# Redesigning a minibinder against a bacterial N-acetyltransferase domain-containing protein

Target sequence: MKHSQFRASGVRLSVVSPDSPAAQYCLERYFEELAARFESGYDPALGISATPAELTPPQGYFVVATLDEEPIGCGALKCHAAHGEIKRMWVAKSARGLGLGARILLHLEDLARQRRLPLLRLETNKALTEAQALYRRHGFREVPAFNDEPYAQHWFEKALA

Starting binder: DEDYDDYDEFLDFFDSLYDYVMAGGVTPEEIAEAKHWARLLVRYFEEMGDPERAARAKAALEFLLQ

The two are predicted to dock like this:
């Protein structure tokens, strides 16, 4: 299959199965980072989960960024009836300096707009200050909690209309 | 770690995209993706209150459509 490569940096974003090798590599790194950085550690059984089916079209999307076939970042969109939920945002330390967080986020926003979702939501842990900065920079505003995620201290929304 | 907000690097991505498009470098295989990013970036920079970059994204889109 020919991949469309827009060559500003050699990075390619693709919607893939959450069960694909590239997605699983990213998810392992993502969960390892959460476990390392959260004060209490991270137990996936305690958090609000998303199944592979929920991150597969049409219920959702899993996006992987690759450079020379190496997975270097990911993000996911779970589609609810009236909003999209952003999950699993991760960028490899080796890939910093490429604007990948913003590029992945913008791609997920575009997918949500294609689905005619009027709103994006997410929550994040206080330890992930760079993620909080990313969301504020890209038009998300902090809002009161809208779920009971035990690992979250910050909740964000962005209107897409 | 504390300062890695990737916005400046994202702007570098945009500048590289703009330069690549306006230099006539976009191949036939890249045209659809280039148009897609250009349209997305017009909306994005309008939303972010960056009319200069929105105008450049629009110029890139118009170049690709001719």
């Amino acid at each position: 299959m020919k991949h469309s490569q827009f060559r500003a940096s050699g990075v390619r974003l693709s919607v893939v199965s959450p069960d694909s090798p590239a997605a699983q590599y990213c998810l392992e790194r993502y969960f390892e980072e959460l476990a390392a950085r959260f004060e209490s550690g991270y137990d996936p059984a305690l958090g609000i989960s998303a199944t592979p089916a929920e991150l597969t079209p049409p219920q959702g999307y899993f996006v992987v960024a690759t450079l020379d076939e190496e997975p270097i970042g990911c993000g996911a969109l779970k589609c609810h009836a009236a909003h999209g939920e952003i999950k699993r945002m991760w960028v490899a330390k080796s890939a910093r300096g490429l604007g990948l967080g913003a590029r992945i986020l913008l791609h997920l926003e575009d997918l949500a707009r294609q689905r005619r979702l009027p709103l994006l939501r997410l929550e994040t842990n206080k330890a992930l200050t760079e993620a909080q900065a990313l969301y504020r920079r890209h038009g998300f505003r902090e809002v009161p909690a809208f779920n009971d995620e035990p690992y979250a201290q910050h909740w964000f929304e962005k209107a897409l209309a | 770690d504390e300062d890695y907000d990737d916005y400046d690097e994202f702007l570098d991505f945009f500048d590289s995209l703009y330069d690549y498009v306006m230099a006539g470098g976009v191949t036939p295989e890249e045209i659809a993706e280039a148009k897609h990013w250009a349209r997305l970036l017009v909306r994005y920079f309008e939303e972010m209150g960056d009319p200069e970059r929105a105008a450049r994204a629009k110029a890139a889109l118009e170049f690709l459509l001719q």

Every structure here, and every gain, loss or tie in binding, is a computed estimate rather than a measurement.

## E9D

The first mutant shortened Glu9, in the binder's first helix, which lay against Gly97 and Leu98 in a target loop. The replacement was predicted to stabilize the complex. Asp9 gave up Leu98 but formed a hydrogen bond to the backbone of Gly97, probably because the shorter side chain held its carboxylate at a suitable distance. This mutant became the parent, the design to build on and compare against until another surpassed it.

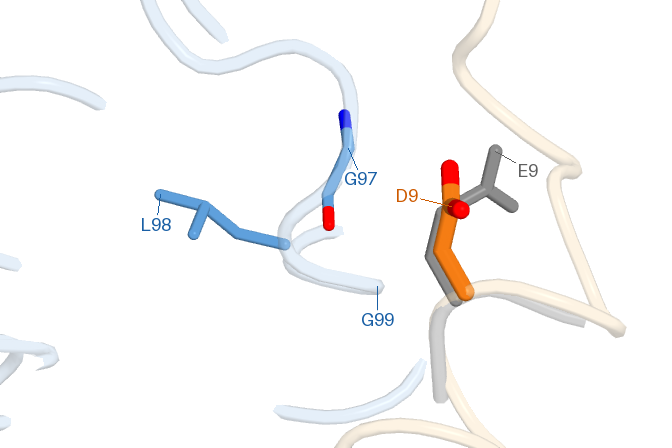
E9D beside target Gly97, Leu98 and Gly99, with the old side chain in gray, the new one in orange and the target's residues in blue. Each close-up shows one of several predicted models, with close polar atoms joined by dashes; some don't hold up in repeat predictions, and the text doesn't count them.

## Y44Q

Tyr44, in the binder's second helix, packed against target Leu106 and His138 and hydrogen-bonded to the histidine. With glutamine there, computed binding went down sharply, and no reliable pose emerged. Glutamine can form hydrogen bonds, but it likely could not cover the surface that the ring had left bare.

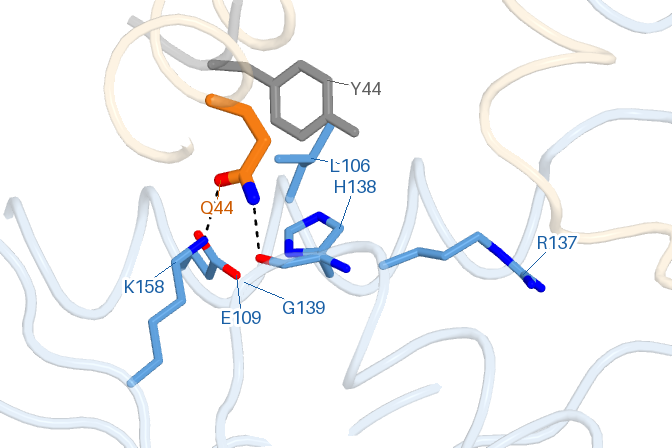
Y44Q near target Leu106, Glu109 and His138.

## D1E, D6E and S16T

The binder's Asp1 had no steady contact, while Asp6 and Ser16 in the first helix only grazed target Gly99 and Gln5, respectively. Together, these conservative replacements were predicted to destabilize the complex severely. The binder could not be placed with confidence, and such light contacts did not explain why.

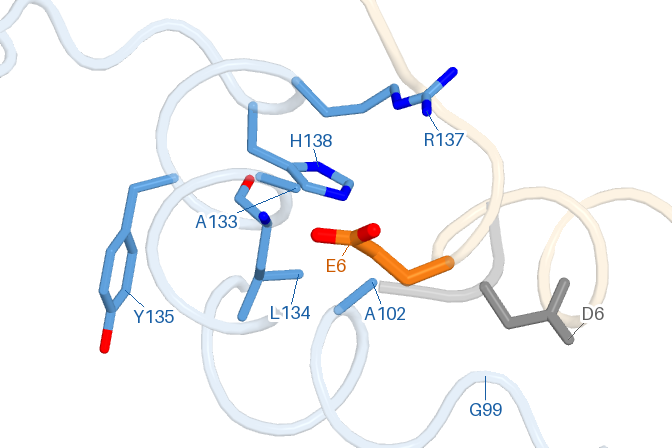
D6E, overlaid on the parent's pose, near target Gly99, Ala102 and Leu134.

## L17F

Leu17, in the first helix, rested on Phe6 in the target's N-terminal loop. The phenylalanine mutant was predicted to bind much more weakly and had no dependable pose. Aromatic rings often pair well, but this spot may have required leucine's size and shape as well as its hydrophobicity.

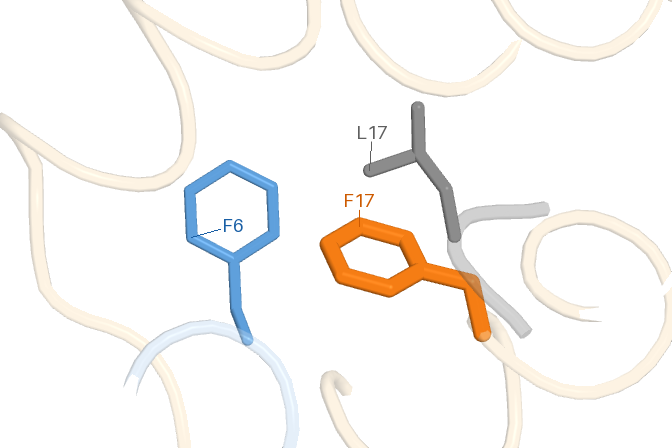
L17F, overlaid on the parent's pose, beside target Phe6.

## Y7D, D9E and L11D

All three replacements fell in the first helix. Tyr7 lay against target Arg137 and His138, Asp9 held the bond to Gly97, and Leu11 had no lasting contact. This mutant underperformed badly in silico.

The pose shifted, leaving Asp7 just brushing Arg137 and Glu9 lying along the target loop without its hydrogen bond. The binder's Phe10 lost target Arg103 and Leu106, and its Phe13 also lost Arg103. New salt bridges, from binder Asp6 to target Arg137 and binder Glu33 to target Arg103, apparently could not repay the lost packing.

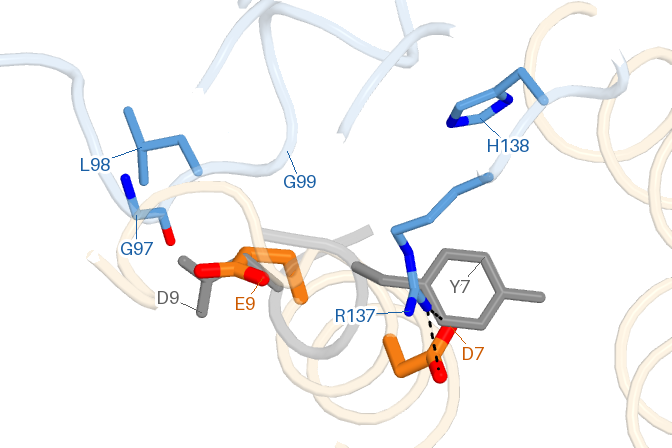
D9E and Y7D with target Gly97, Leu98, Gly99, Arg137 and His138.

## F13Q, T27I and E47F

Phe13, in the first helix, leaned on target Arg103, and Thr27, between the helices, skimmed target His3. Glu47, in the second helix, formed salt bridges with target Arg113 and Lys158, despite the like charge of Glu109 nearby. The mutant was predicted to bind far worse, with no trustworthy pose. Losing either the aromatic packing or the salt bridges could have been responsible.

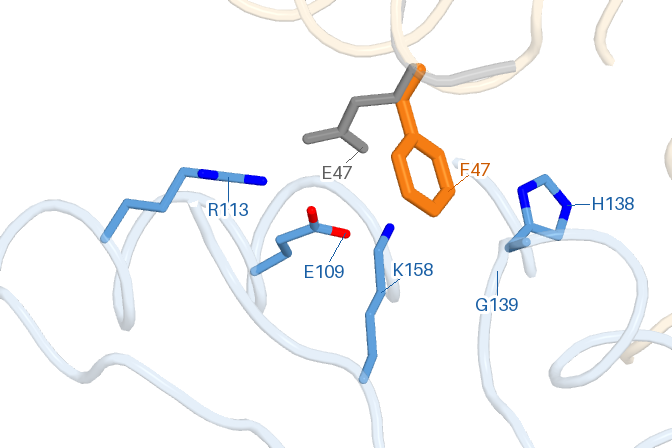
E47F, overlaid on the parent's pose, near target Glu109, Arg113 and Lys158.

## F10H, G25F and R43E

Phe10 sat in the first helix against Ala102, Arg103 and Leu106 of a target helix. Gly25, in the binder's connecting loop, had no steady contact, and Arg43, in the second helix, lay against the similarly charged target Arg113. Computed binding fell steeply, and the pose became uncertain. Glu43 might have complemented Arg113, but a more polar ring at position 10 or the loss of a flexible glycine could have outweighed any benefit.

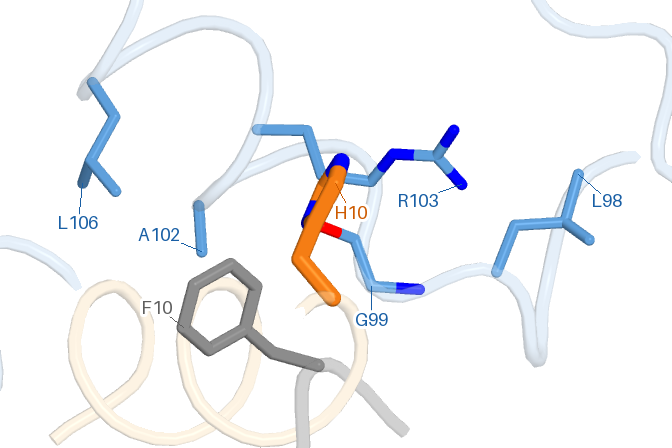
F10H, overlaid on the parent's pose, facing target Ala102, Arg103 and Leu106.

## Y20E

Tyr20, late in the first helix, packed against target Ser4 and Phe6. Glutamate was predicted to destabilize the complex greatly, and the binder found no clear position. A charged carboxylate was presumably a poor substitute for a broad ring beside the target's phenylalanine.

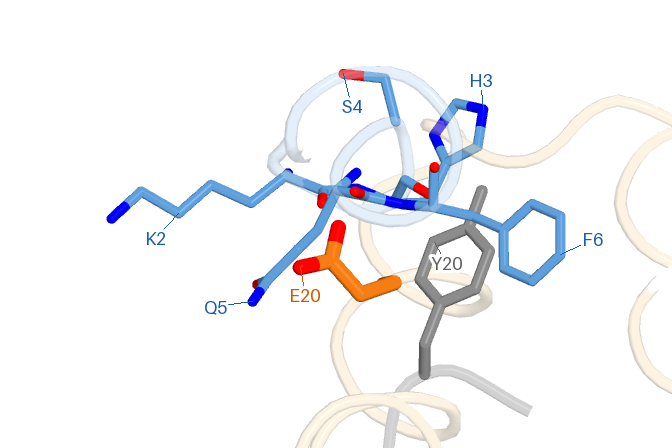
Y20E, overlaid on the parent's pose, near target Ser4, Gln5 and Phe6.

## G25Y, W37D and Y44W

This mutant changed the loop residue Gly25, which had no regular target contact, and two rings in the second helix: Trp37, against target Arg103, and Tyr44, against Leu106 and His138. It was predicted to bind far more weakly and yielded no convincing pose. Aspartate could in principle pair with arginine, but it offered little of tryptophan's packing surface. The added bulk at positions 25 and 44 may also have hurt.

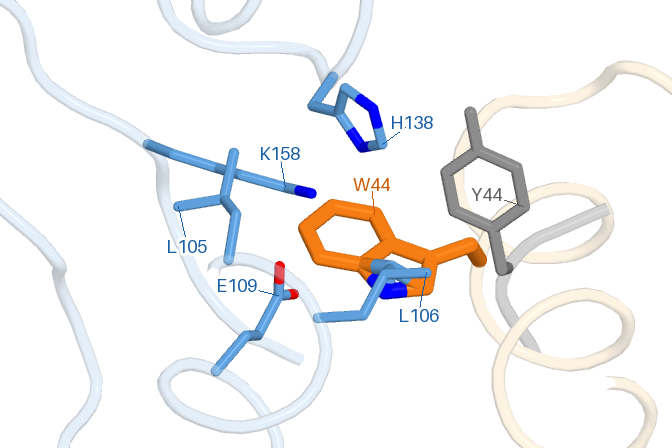
Y44W near target Leu106, Glu109 and His138.

## D9E, E30Q and E47D

The binder's Asp9 bonded to target Gly97. At opposite ends of the second helix, Glu30 touched target Phe6, and Glu47 bridged to Arg113 and Lys158. The combination underperformed the parent by a wide margin in silico.

Gln30 gained a hydrogen bond to the backbone of target Arg7, but Glu9 lost its bond to Gly97, and the shorter Asp47 reached Arg113 without Lys158. Both acids kept their charge, which suggested that reach mattered too.

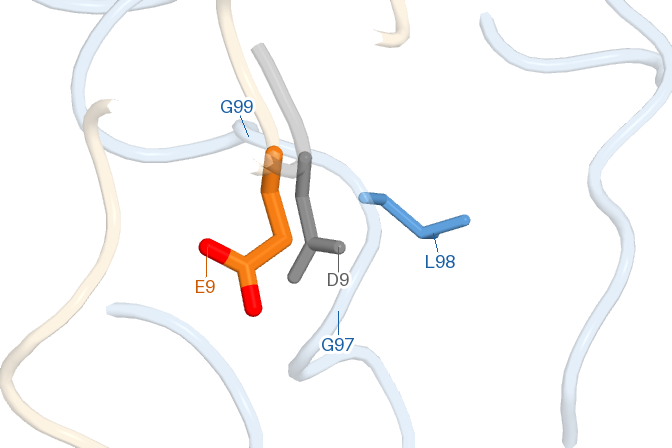
D9E beside target Gly97, Leu98 and Gly99.

## E2H, H36N and M48N

The binder's Glu2 grazed target Arg96. In the second helix, His36 lightly touched target His107 and Asp110, and Met48 packed against His138. Predicted binding was much worse.

In a shifted pose, His2 had no steady partner, Asn36 only skimmed Asp110, and Asn48 made glancing contact around His138. Lost packing at position 48 was a plausible cause, though it was not tested alone.

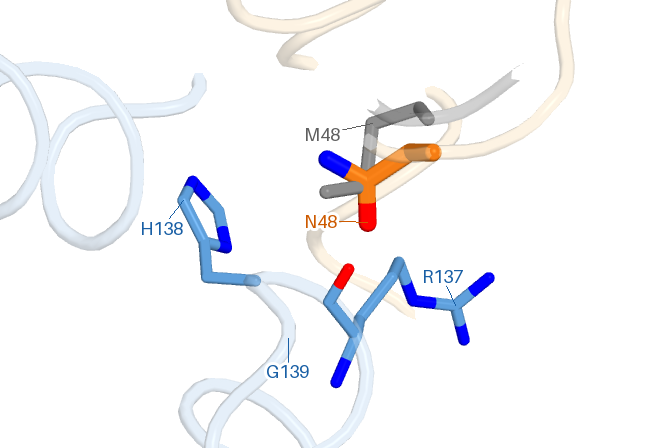
M48N near target Arg137, His138 and Gly139.

## L17E

Here an acid replaced the binder's Leu17, which packed against target Phe6. Computed binding dropped heavily, and no pose could be trusted. With phenylalanine also poorly tolerated, the site seemed to favor a nonpolar side chain of about leucine's size.

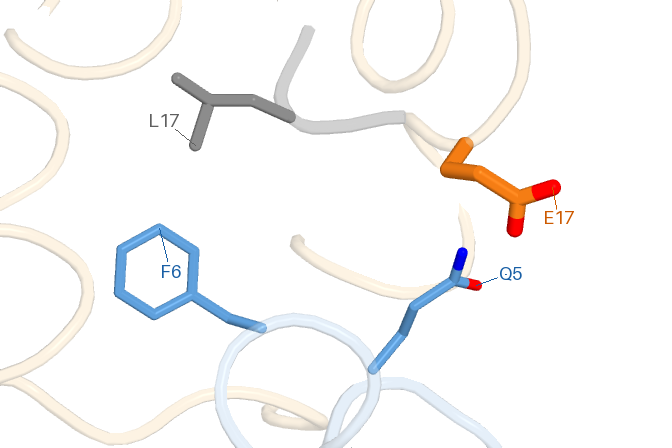
L17E, overlaid on the parent's pose, beside target Gln5 and Phe6.

## D9R

This replacement reversed the charge of the binder's Asp9, the partner of the target's Gly97 backbone. It was predicted to destabilize the complex strongly. Arg9 lay against Gly97 and Leu98, as the original glutamate had, and likewise made no hydrogen bond. The loop appeared to prefer a short acceptor to a longer side chain of either charge.

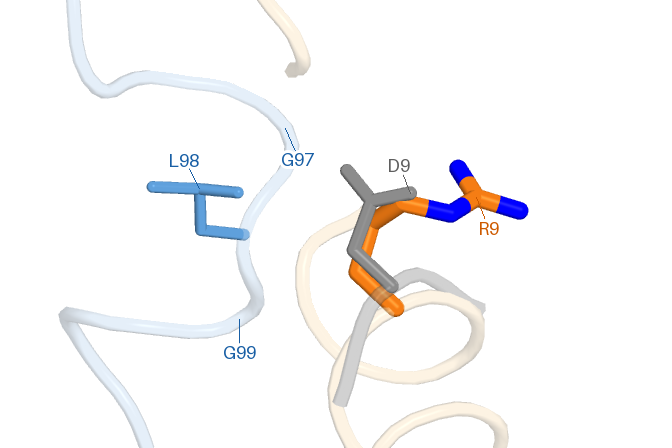
D9R beside target Gly97, Leu98 and Gly99.

## Y44D

Aspartate took the place of the binder's Tyr44, the ring against target Leu106 and His138. The mutant was predicted to bind far worse and lacked a credible pose. It probably left the histidine uncovered while putting a charge next to the hydrophobic leucine.

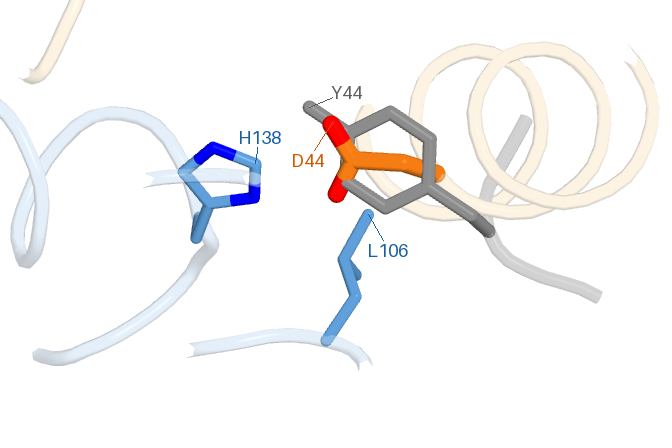
Y44D with target Leu106 and His138.

## E2H, L40K and R43Q

Near the binder's N-terminus, Glu2 brushed target Arg96. In the second helix, Leu40 packed against target Asp110, and Arg43 against Arg113. Computed binding went down dramatically, leaving the pose unresolved. Lysine near an aspartate and the removal of a like charge both made electrostatic sense, so leucine's packing may have mattered more, but the effects could not be separated.

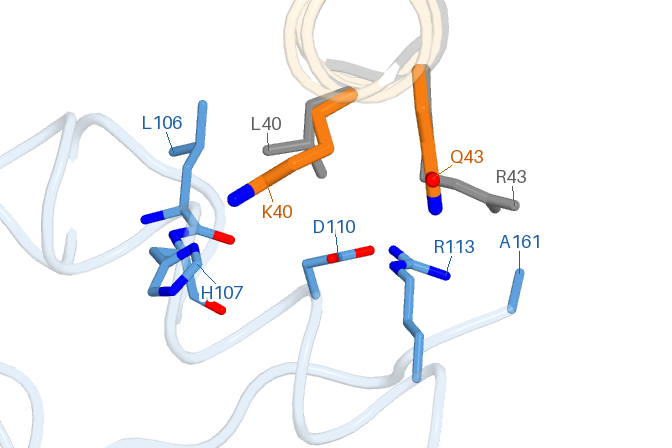
L40K and R43Q, overlaid on the parent's pose, near target Leu106, Asp110 and Arg113.

## D3G, Y4D and E33D

Asp3 and Tyr4, in the binder's N-terminal loop, had no steady contacts in this parent, while Glu33, in the second helix, touched target Phe6. Predicted binding was essentially unchanged. The pose shifted and none of the new residues held on to the target, suggesting that the old side chains had contributed little. The parent was kept.

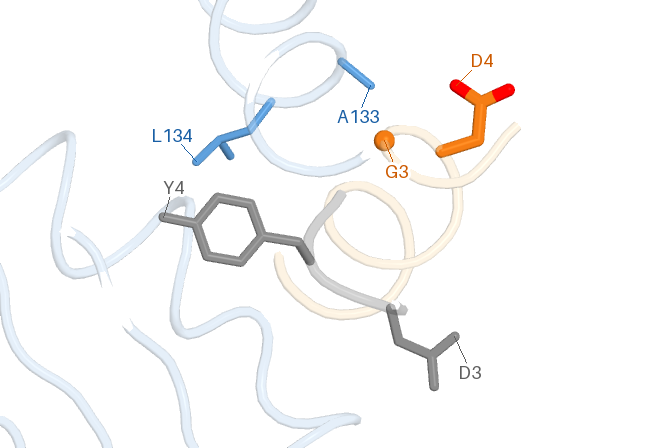
Y4D and D3G near target Ala133 and Leu134, with the parent overlaid on the mutant's pose.

## H36Y

His36, in the binder's second helix, made only fleeting contact with target His107 and Asp110. The tyrosine mutant was predicted to bind more tightly and became the new parent.

Tyr36 packed against both residues and hydrogen-bonded to them, its longer, hydroxyl-tipped ring apparently spanning a gap that histidine could not. Elsewhere, binder Tyr4 gained a bond to the target's Gly97 backbone, and binder Phe10 and Phe13 picked up target His138 and Phe6, respectively.

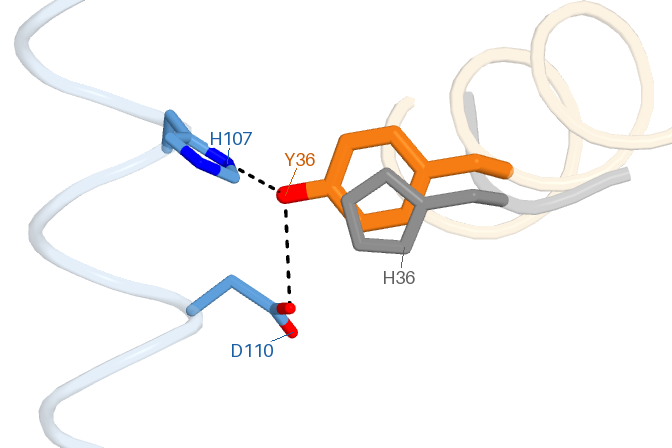
H36Y with target His107 and Asp110.

## I31T, Y44A and M48Y

All three positions lay in the second helix. Ile31 had no steady target contact, Tyr44 touched target Leu106 and bonded to His138, and Met48 packed against that same histidine. The mutant outperformed its parent in silico, and all three replacements were carried forward.

Thr31 remained clear of the target, Ala44 kept the Leu106 contact, and Tyr48 now packed against His138 and hydrogen-bonded to it. Binder Asp6 also gained target Gly101 and Leu134, and binder Glu30 gained target Arg7, while binder Phe10 lost Arg103.

Earlier mutants had removed Tyr44 without supplying another tyrosine. Here one a helical turn away seemed to inherit its role, perhaps using room freed by alanine, although no replacement was isolated.

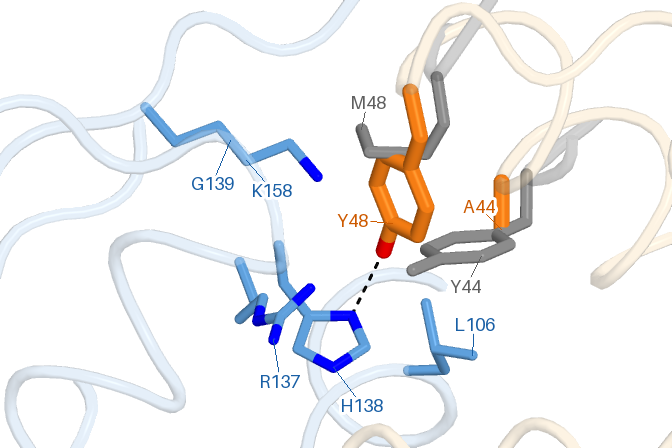
M48Y and Y44A around target Leu106, Arg137 and His138.

## D6R, Y7F and L17A

In the first helix, Asp6 hydrogen-bonded to the backbone of target Gly101 and Ala102, Tyr7 lay against Arg137 and His138, and Leu17 met target Phe6. The mutant was predicted to bind much more weakly, with no reliable pose, and was discarded. Arginine could not accept hydrogen bonds as aspartate had, and alanine offered Phe6 little surface. Either change, or the missing hydroxyl at position 7, may have contributed.

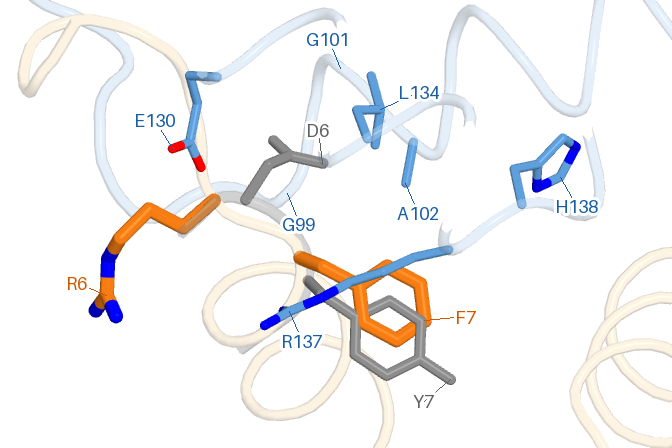
D6R and Y7F near target Gly101, Ala102, Arg137 and His138.

## The resulting design

The best design combined E9D, I31T, H36Y, Y44A and M48Y. It was predicted to bind far better than the starting binder, with a confidently modelled interface.

Final sequence: DEDYDDYDDFLDFFDSLYDYVMAGGVTPEETAEAKYWARLLVRAFEEYGDPERAARAKAALEFLLQ

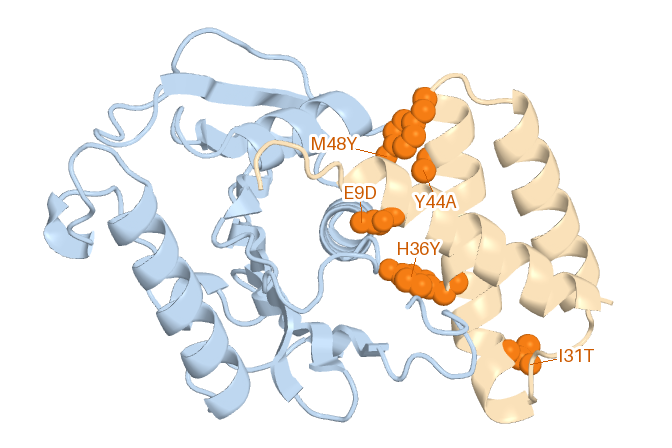
The final complex, with the target in pale blue, the binder in pale orange and the side chains that differ from the start as orange spheres.

## What this target wants from a binder

The predictions favored short acids against the target's backbone: binder Asp9 at Gly97 and, with less direct evidence, Asp6 at Gly101 and Ala102. Tyrosines suited the target's histidines, with Tyr36 engaging His107 and Asp110, and Tyr48, accompanied by a small Ala44, engaging His138.

Hydrophobic packing carried much of the remaining modelled interface. Binder Leu17 and Tyr20 covered target Phe6, while Phe10, Phe13, Trp37 and Leu40 lined the target helix from Ala102 to Asp110, and Tyr7 lay on Arg137 and His138. At the edge, binder Glu47 had the length to reach both Arg113 and Lys158. Of these positions, only 17 and 20 were tested singly.

The predictions argued against lengthening residue 9, enlarging Leu17, putting acids beside target Phe6 at positions 17 or 20, and taking away His138's tyrosine partner without providing another. Mutants that traded packing side chains for charged ones consistently fared poorly in silico, even with an opposite charge nearby.